Substitutions in a nanobody against phosphoribosylanthranilate isomerase

The target was N-(5'-phosphoribosyl)anthranilate isomerase from Debaryomycetaceae.

Target sequence: MKIVKICGIKTVDAATVAIDNGANLLGCILVPNRARTIDHEVAKEIAQLVKRERKPIKLTATTPTEHFEQVSQWIIENGPFLVGVFRNQPKEEVFRIARELGLDFIQLHGLEDKLLFVNDEFGIIPRYVVPDEIDLLKQQSESLMQCVSLPLLDSEAGGEGKLIDWSYIEKLPTRAILAGGLTPENIPVFDNILGYDVSGGVETNGIKDSSKIINFINRGHHQSS

Starting nanobody, numbered sequentially along the chain: EVQLVESGGGLVQPGGSLRLSCAASGFNFSYRGMSWVRQAPGKGLEWIGRIYSDGDTDYNPSLESLVTISRDNSKNTLYLQMNSLRAEDTATYYCARRGLFIQDPGLEANDYWGQGTTVTVSS

Structure prediction before any mutation:
Amino acid sequence: MKIVKICGIKTVDAATVAIDNGANLLGCILVPNRARTIDHEVAKEIAQLVKRERKPIKLTATTPTEHFEQVSQWIIENGPFLVGVFRNQPKEEVFRIARELGLDFIQLHGLEDKLLFVNDEFGIIPRYVVPDEIDLLKQQSESLMQCVSLPLLDSEAGGEGKLIDWSYIEKLPTRAILAGGLTPENIPVFDNILGYDVSGGVETNGIKDSSKIINFINRGHHQSS
Amino acid sequence: EVQLVESGGGLVQPGGSLRLSCAASGFNFSYRGMSWVRQAPGKGLEWIGRIYSDGDTDYNPSLESLVTISRDNSKNTLYLQMNSLRAEDTATYYCARRGLFIQDPGLEANDYWGQGTTVTVSS
């Protein structure tokens, strides 16, 4: 089974559709003043829907690939989890917001030094732009093993419907979840991809579309063998 | 191998002060939250407080005026400062490492425990 992340959730209703249909991660945009920026009160409500007592994860992997596979499997077994998406915000502010809202994961979507966010309280989802940051992913992967972490691959175009060039995916130095221009109809099949992230690709007229969310979850979980 | 070794316990008079230390090894201390917990003779475990990797702290409300938790990441050492000690503060004091991906403060949040150090408050 592959992870499915539904990002850009702004409402409890959309979160409920994603949860009820088996999404593993729910993403909420906490970058100020964006079309998909979530109200903090709504984010707190969503956090309560996914709130569960957690046991500490035991990280036993000796390689980054094994580590990200281990974290991915743990998310599948113990989710869903709430992800807050941040971009170039100070570490102290990010952690304060994460604690206040009850986030499970922190997604770092900008040019932050991802290693400054290694911590034991939250999981982290560092974003890497393909191809320019593949070497950075390789450099940082050993240090990311120190916490609950799952890398995310994205295109520079940032939701313009641009897909990452498949040749770079085949050559990845490790494992990650795939973002950038995905829809229910274009989910690729790669052994080294642990999951799929979607935002605009499950919207109609800028609003989360329940049928598209359901279809994406089913396709993402059951990618063809 | 993870190790947590408490020290600094002993006999102290009522009204006195004491600083306990916890030496950590076998893991990256600077990335991990830590806790102090105590157990009075014949009683259950009582959570004292926690300290995040960045030095921020949360305390048991009933103890927060009496204790201060601090850390020195360069020495891999956790500290508990206790002031105005009373006979009821007589206990074994444990250092504990918080589990990964745990936000709750309480006793169930710890994944590794030291052997403890005994503090006796008596005239």

All structures and effects on binding described here were computed predictions, not laboratory measurements.

With G99K in CDR3, the starting design was predicted to remain the better binder, so it stayed the parent. Gly99 had only grazed target Pro56 and Asp120, and the lysine mutant could not be placed reliably on the target. Such light contacts did not explain the loss.

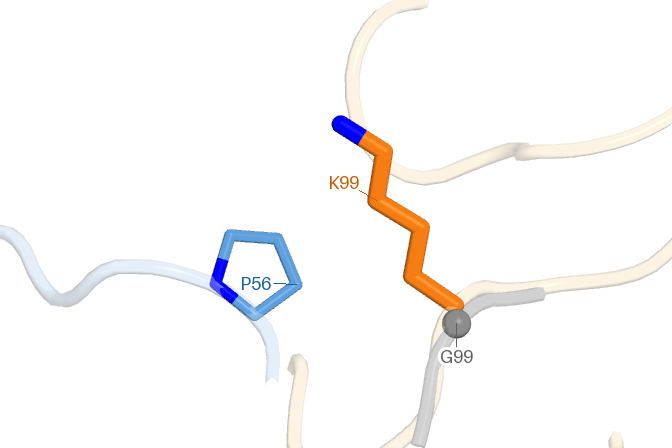
G99K beside target Pro56, with the old side chain in gray, the new one in orange and target residues in blue. These views use one predicted model apiece and draw its polar contacts as dashes; the text follows the consensus of the predictions, so the two can differ.

Y52S in CDR2 made the nanobody a stronger predicted binder, and this mutant became the parent. Tyr52 had rested against target Arg99 and Glu121, which the serine hardly reached. Binder Asp56 now packed against that arginine, while binder Ile102 drew away from target Arg54 and Lys55. Removing the ring may have let the acidic CDR2 loop settle around the arginine.

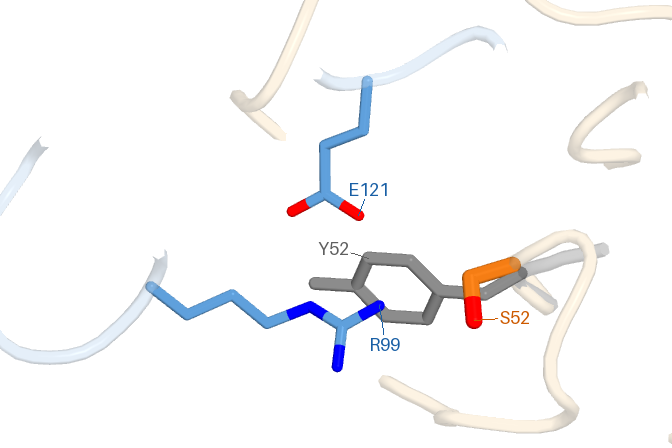
Y52S with target Arg99 and Glu121.

For F101Y in CDR3, the prediction was a large reduction in binding. Phe101 had filled a largely hydrophobic target pocket formed by Arg54, Trp74, Phe81, Asp104, Phe105, Phe122, Gly123 and Val148. Tyrosine gained a hydrogen bond to target Asp104 but lost the packing on Arg54, Phe105, Gly123 and Val148, along with a backbone hydrogen bond to Arg54. Accommodating the hydroxyl probably kept the ring from seating fully.

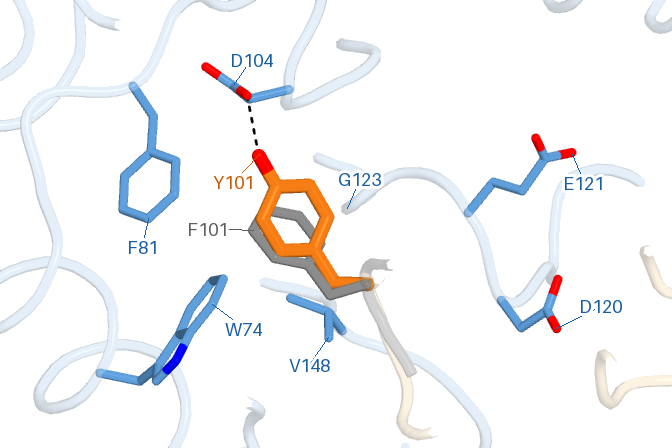
F101Y among target Trp74, Phe81, Asp104 and Val148.

The predicted affinity of the mutant combining G33H in CDR1 with Q103N in CDR3 came out far behind the parent's. The Gly33 backbone had hydrogen-bonded to target Asp120, and Gln103 to the backbone of target Leu103 and Glu121. The mutant had no dependable bound structure. Histidine may have crowded the aspartate, or asparagine may have fallen short, but the effects could not be separated.

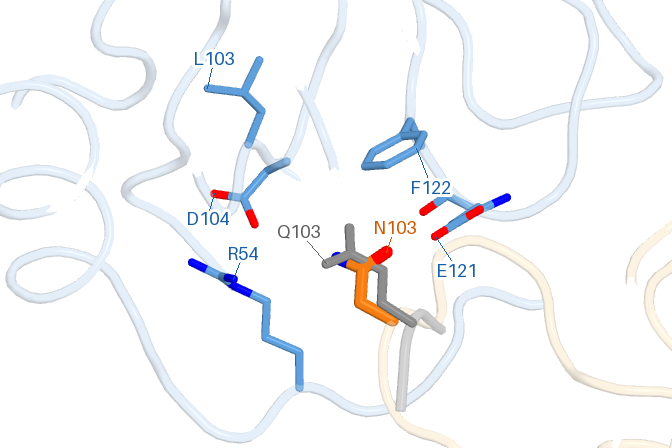
Q103N with target Arg54, Leu103, Glu121 and Phe122.

When D54E in CDR2 and I102L in CDR3 were made together, the parent was expected to be the better binder. Asp54 had formed a salt bridge with target Arg99, whereas the longer glutamate paired with target Lys91. Leu102 packed against target Pro56, which isoleucine had only brushed. In CDR1, Asn28 lost its hydrogen bond to target Gln146, and Arg32 its salt bridge to target Asp120. The new contacts apparently did not repay these losses, though neither substitution could be blamed alone.

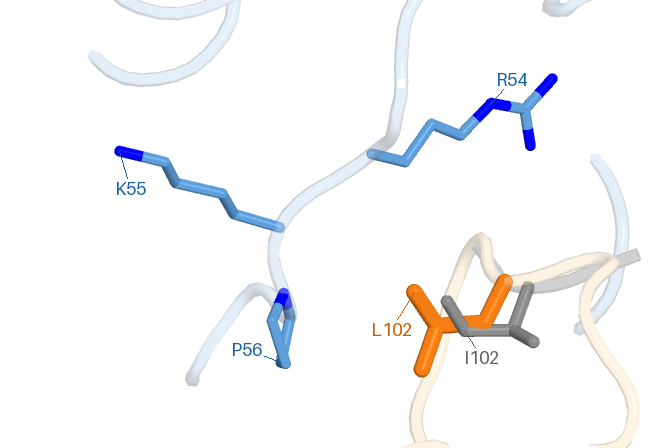
I102L beside target Arg54, Lys55 and Pro56.

Y31N in CDR1 together with F101E rendered the nanobody far weaker in modelled binding. Tyr31 had lain against target Val118 and Gln146, and Phe101 had occupied the pocket. No convincing binding arrangement emerged for the mutant. Burying a carboxylate among aromatic rings is costly, which made F101E the likelier cause, although this pair alone could not establish that.

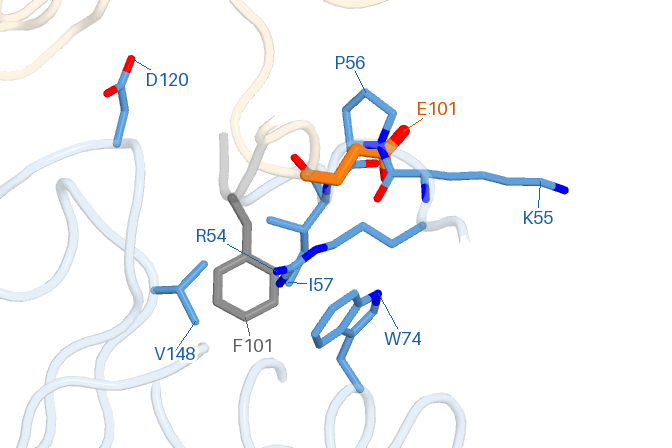
F101E laid onto the parent's pose, with target Arg54, Pro56, Trp74 and Val148.

For Y31R with F101Y, the predicted result was again much reduced binding. The parent's contacts at both positions could not be compared with new ones, because the mutant's placement was uncertain. Tyr101 had already been very unfavorable alone, so the result said little about Arg31.

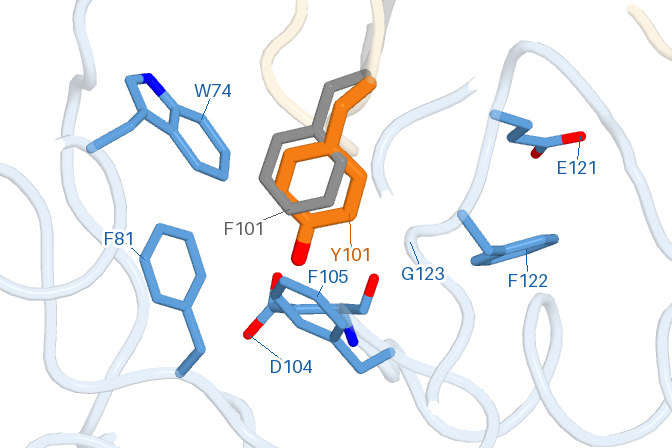
F101Y with target Trp74, Phe81, Phe105 and Phe122.

The computed affinity of the S52E and I102N mutant fell behind that of the parent. Both original residues had made only glancing contacts. Asn102 added a backbone-to-backbone hydrogen bond with target Asp120, but Glu52 brought negative charge close to target Asp120 and Glu121. Salt bridges from binder Arg32 to target Asp120 and from binder Asp54 to target Arg99 disappeared. Repulsion was a plausible cause, though S52E was not tested alone.

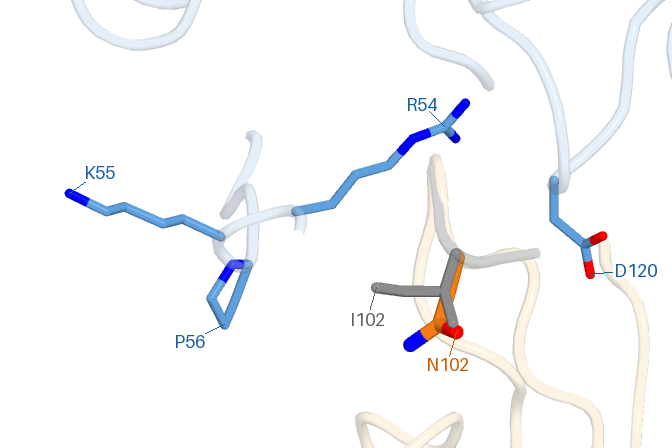
I102N near target Arg54, Lys55, Pro56 and Asp120.

With Y31N alone, the parent was about matched in predicted binding, and it was retained. Like tyrosine, asparagine packed against target Val118, and it replaced the packing on target Gln146 with a hydrogen bond. The backbone bond to target Asp120 was lost, while binder Leu100 gained one to target Ile57. This tolerance pointed to F101E as the main liability in the earlier pair.

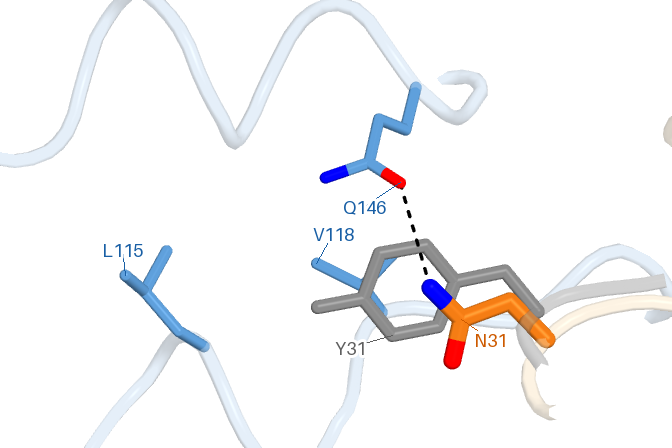
Y31N with target Leu115, Val118 and Gln146.

N28T in CDR1 together with Q103R made the nanobody a stronger predicted binder, and both were carried forward. Thr28 kept the hydrogen bond to target Gln146. Gln103 had packed against target Glu121 and Phe122, whereas arginine lay along target Arg54 and formed a salt bridge with target Asp104. That bridge may have outweighed the like charge of Arg54 and a new approach of binder Arg50 to target Arg99, but neither substitution was isolated.

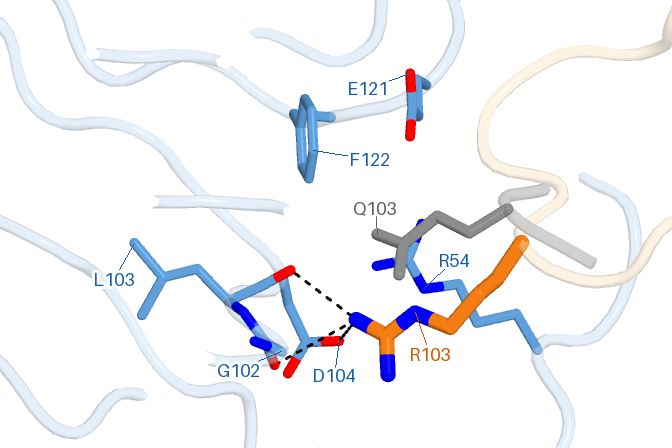
Q103R among target Arg54, Leu103, Asp104 and Phe122.

G99K was then tried on this parent, where it was predicted to enhance binding and was kept. Glycine had scarcely reached target Asp120, while lysine packed against target Pro56. Asp120 exchanged its salt bridge with binder Arg32 for hydrogen bonds with binder Ser53. Binder Leu100 also left target Leu59, and binder Asp56 moved near the like charge of target Glu121. Since the same substitution had been unfavorable in the starting design, the intervening changes presumably allowed a fit that could accommodate lysine.

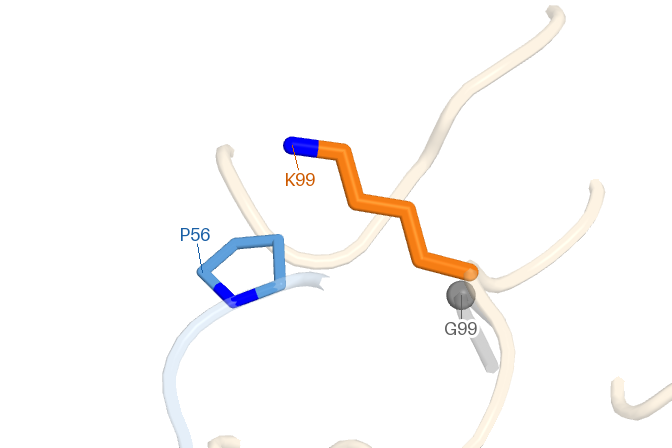
G99K next to target Pro56.

The predicted affinity of the CDR1 mutant R32A came out about even with the parent's, and arginine was retained. Both side chains only skimmed target Asp120, and binder Leu100 regained its contact with target Leu59. With its salt bridge already gone, Arg32 apparently had little left to contribute.

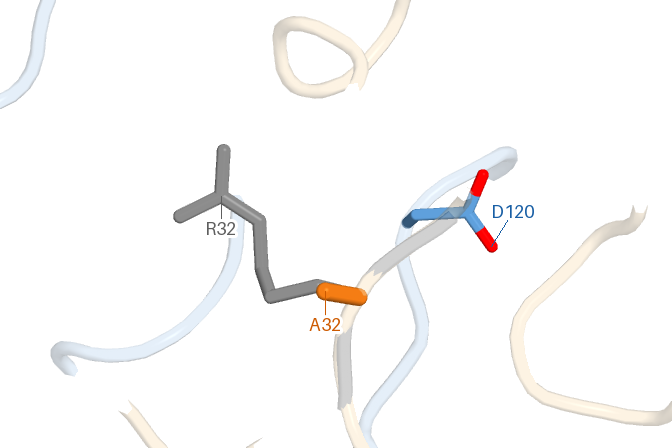
R32A near target Asp120.

With L100F in CDR3, the parent was expected to be roughly equalled as a binder, and leucine stayed. Leu100 had packed against target Asp120 and Cys147, and the ring also reached Leu59 and Gln146. Target Asp120 switched back from binder Ser53 to binder Arg32, so the gains and losses may have cancelled.

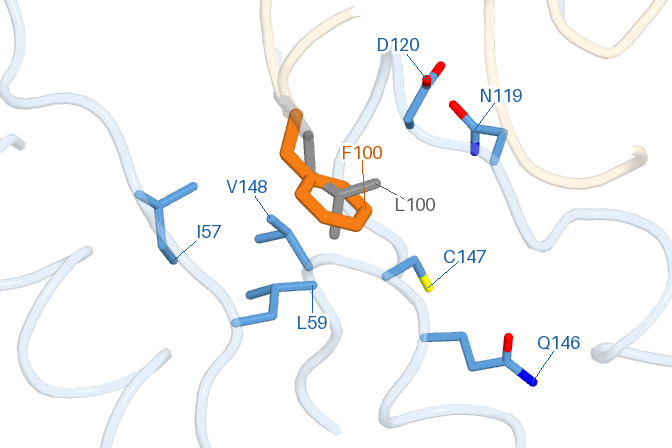
L100F with target Leu59, Asp120, Gln146 and Cys147.

S53K in CDR2 left the nanobody a far weaker predicted binder than the parent. Ser53 had hydrogen-bonded to target Asp120 through both backbone and hydroxyl. Lysine instead bonded to the backbone of target Leu116 and Val118, close to the positive charge of target Lys91. Binder Asp54 abandoned target Phe95 and Arg99 for Lys91, and binder Tyr31 lost its backbone bond to Asp120. The long cation seemed to pull CDR2 out of position, and a new salt bridge from binder Arg98 to Asp120 did not compensate.

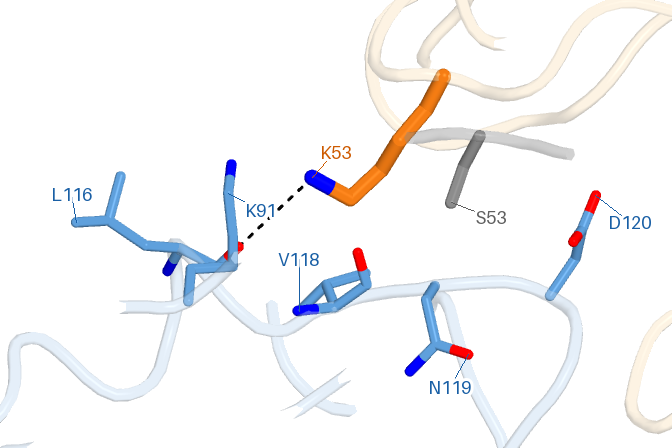
S53K with target Lys91, Leu116, Val118 and Asp120.

The best design overall carried N28T, Y52S, G99K and Q103R. It was predicted to bind far better than the starting nanobody, with a confidently modelled interface.

Final sequence: EVQLVESGGGLVQPGGSLRLSCAASGFTFSYRGMSWVRQAPGKGLEWIGRISSDGDTDYNPSLESLVTISRDNSKNTLYLQMNSLRAEDTATYYCARRKLFIRDPGLEANDYWGQGTTVTVSS

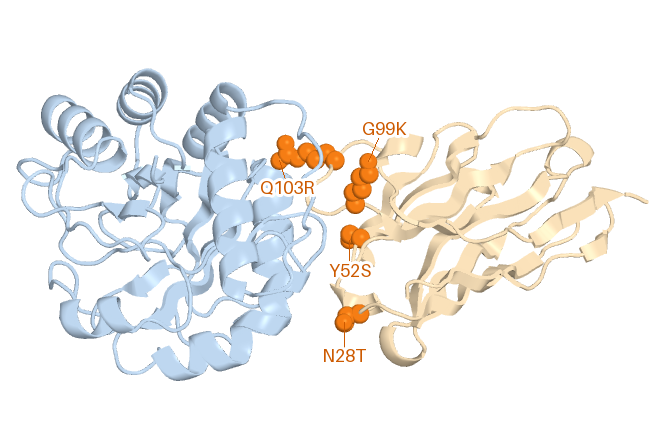
The final complex, with the target in pale blue, the binder in pale orange and the side chains that differ from the start as orange spheres.

Above all, the predictions favored phenylalanine at binder position 101, with its ring in the pocket around target Trp74, Phe81, Phe105 and Phe122 and its backbone bonded to target Asp120. Nearby they favored Arg103 paired with target Asp104, tested only alongside Thr28, and Lys99 against target Pro56, which helped only once the other retained substitutions were present. In CDR2 they favored small polar residues at 52 and 53, hydrogen-bonded to target Arg99 and Asp120 respectively, and aspartates at 54 and 56 facing that arginine. Binder positions 31, 32 and 100 were more permissive, accepting asparagine, alanine and phenylalanine respectively without clear gain.

The predictions argued against a hydroxyl or negative charge at binder position 101 and against lysine at 53. With less certainty, because these came in paired substitutions, they also disfavored bulk at 33, glutamate at 52 or 54, and a shortened side chain at 103.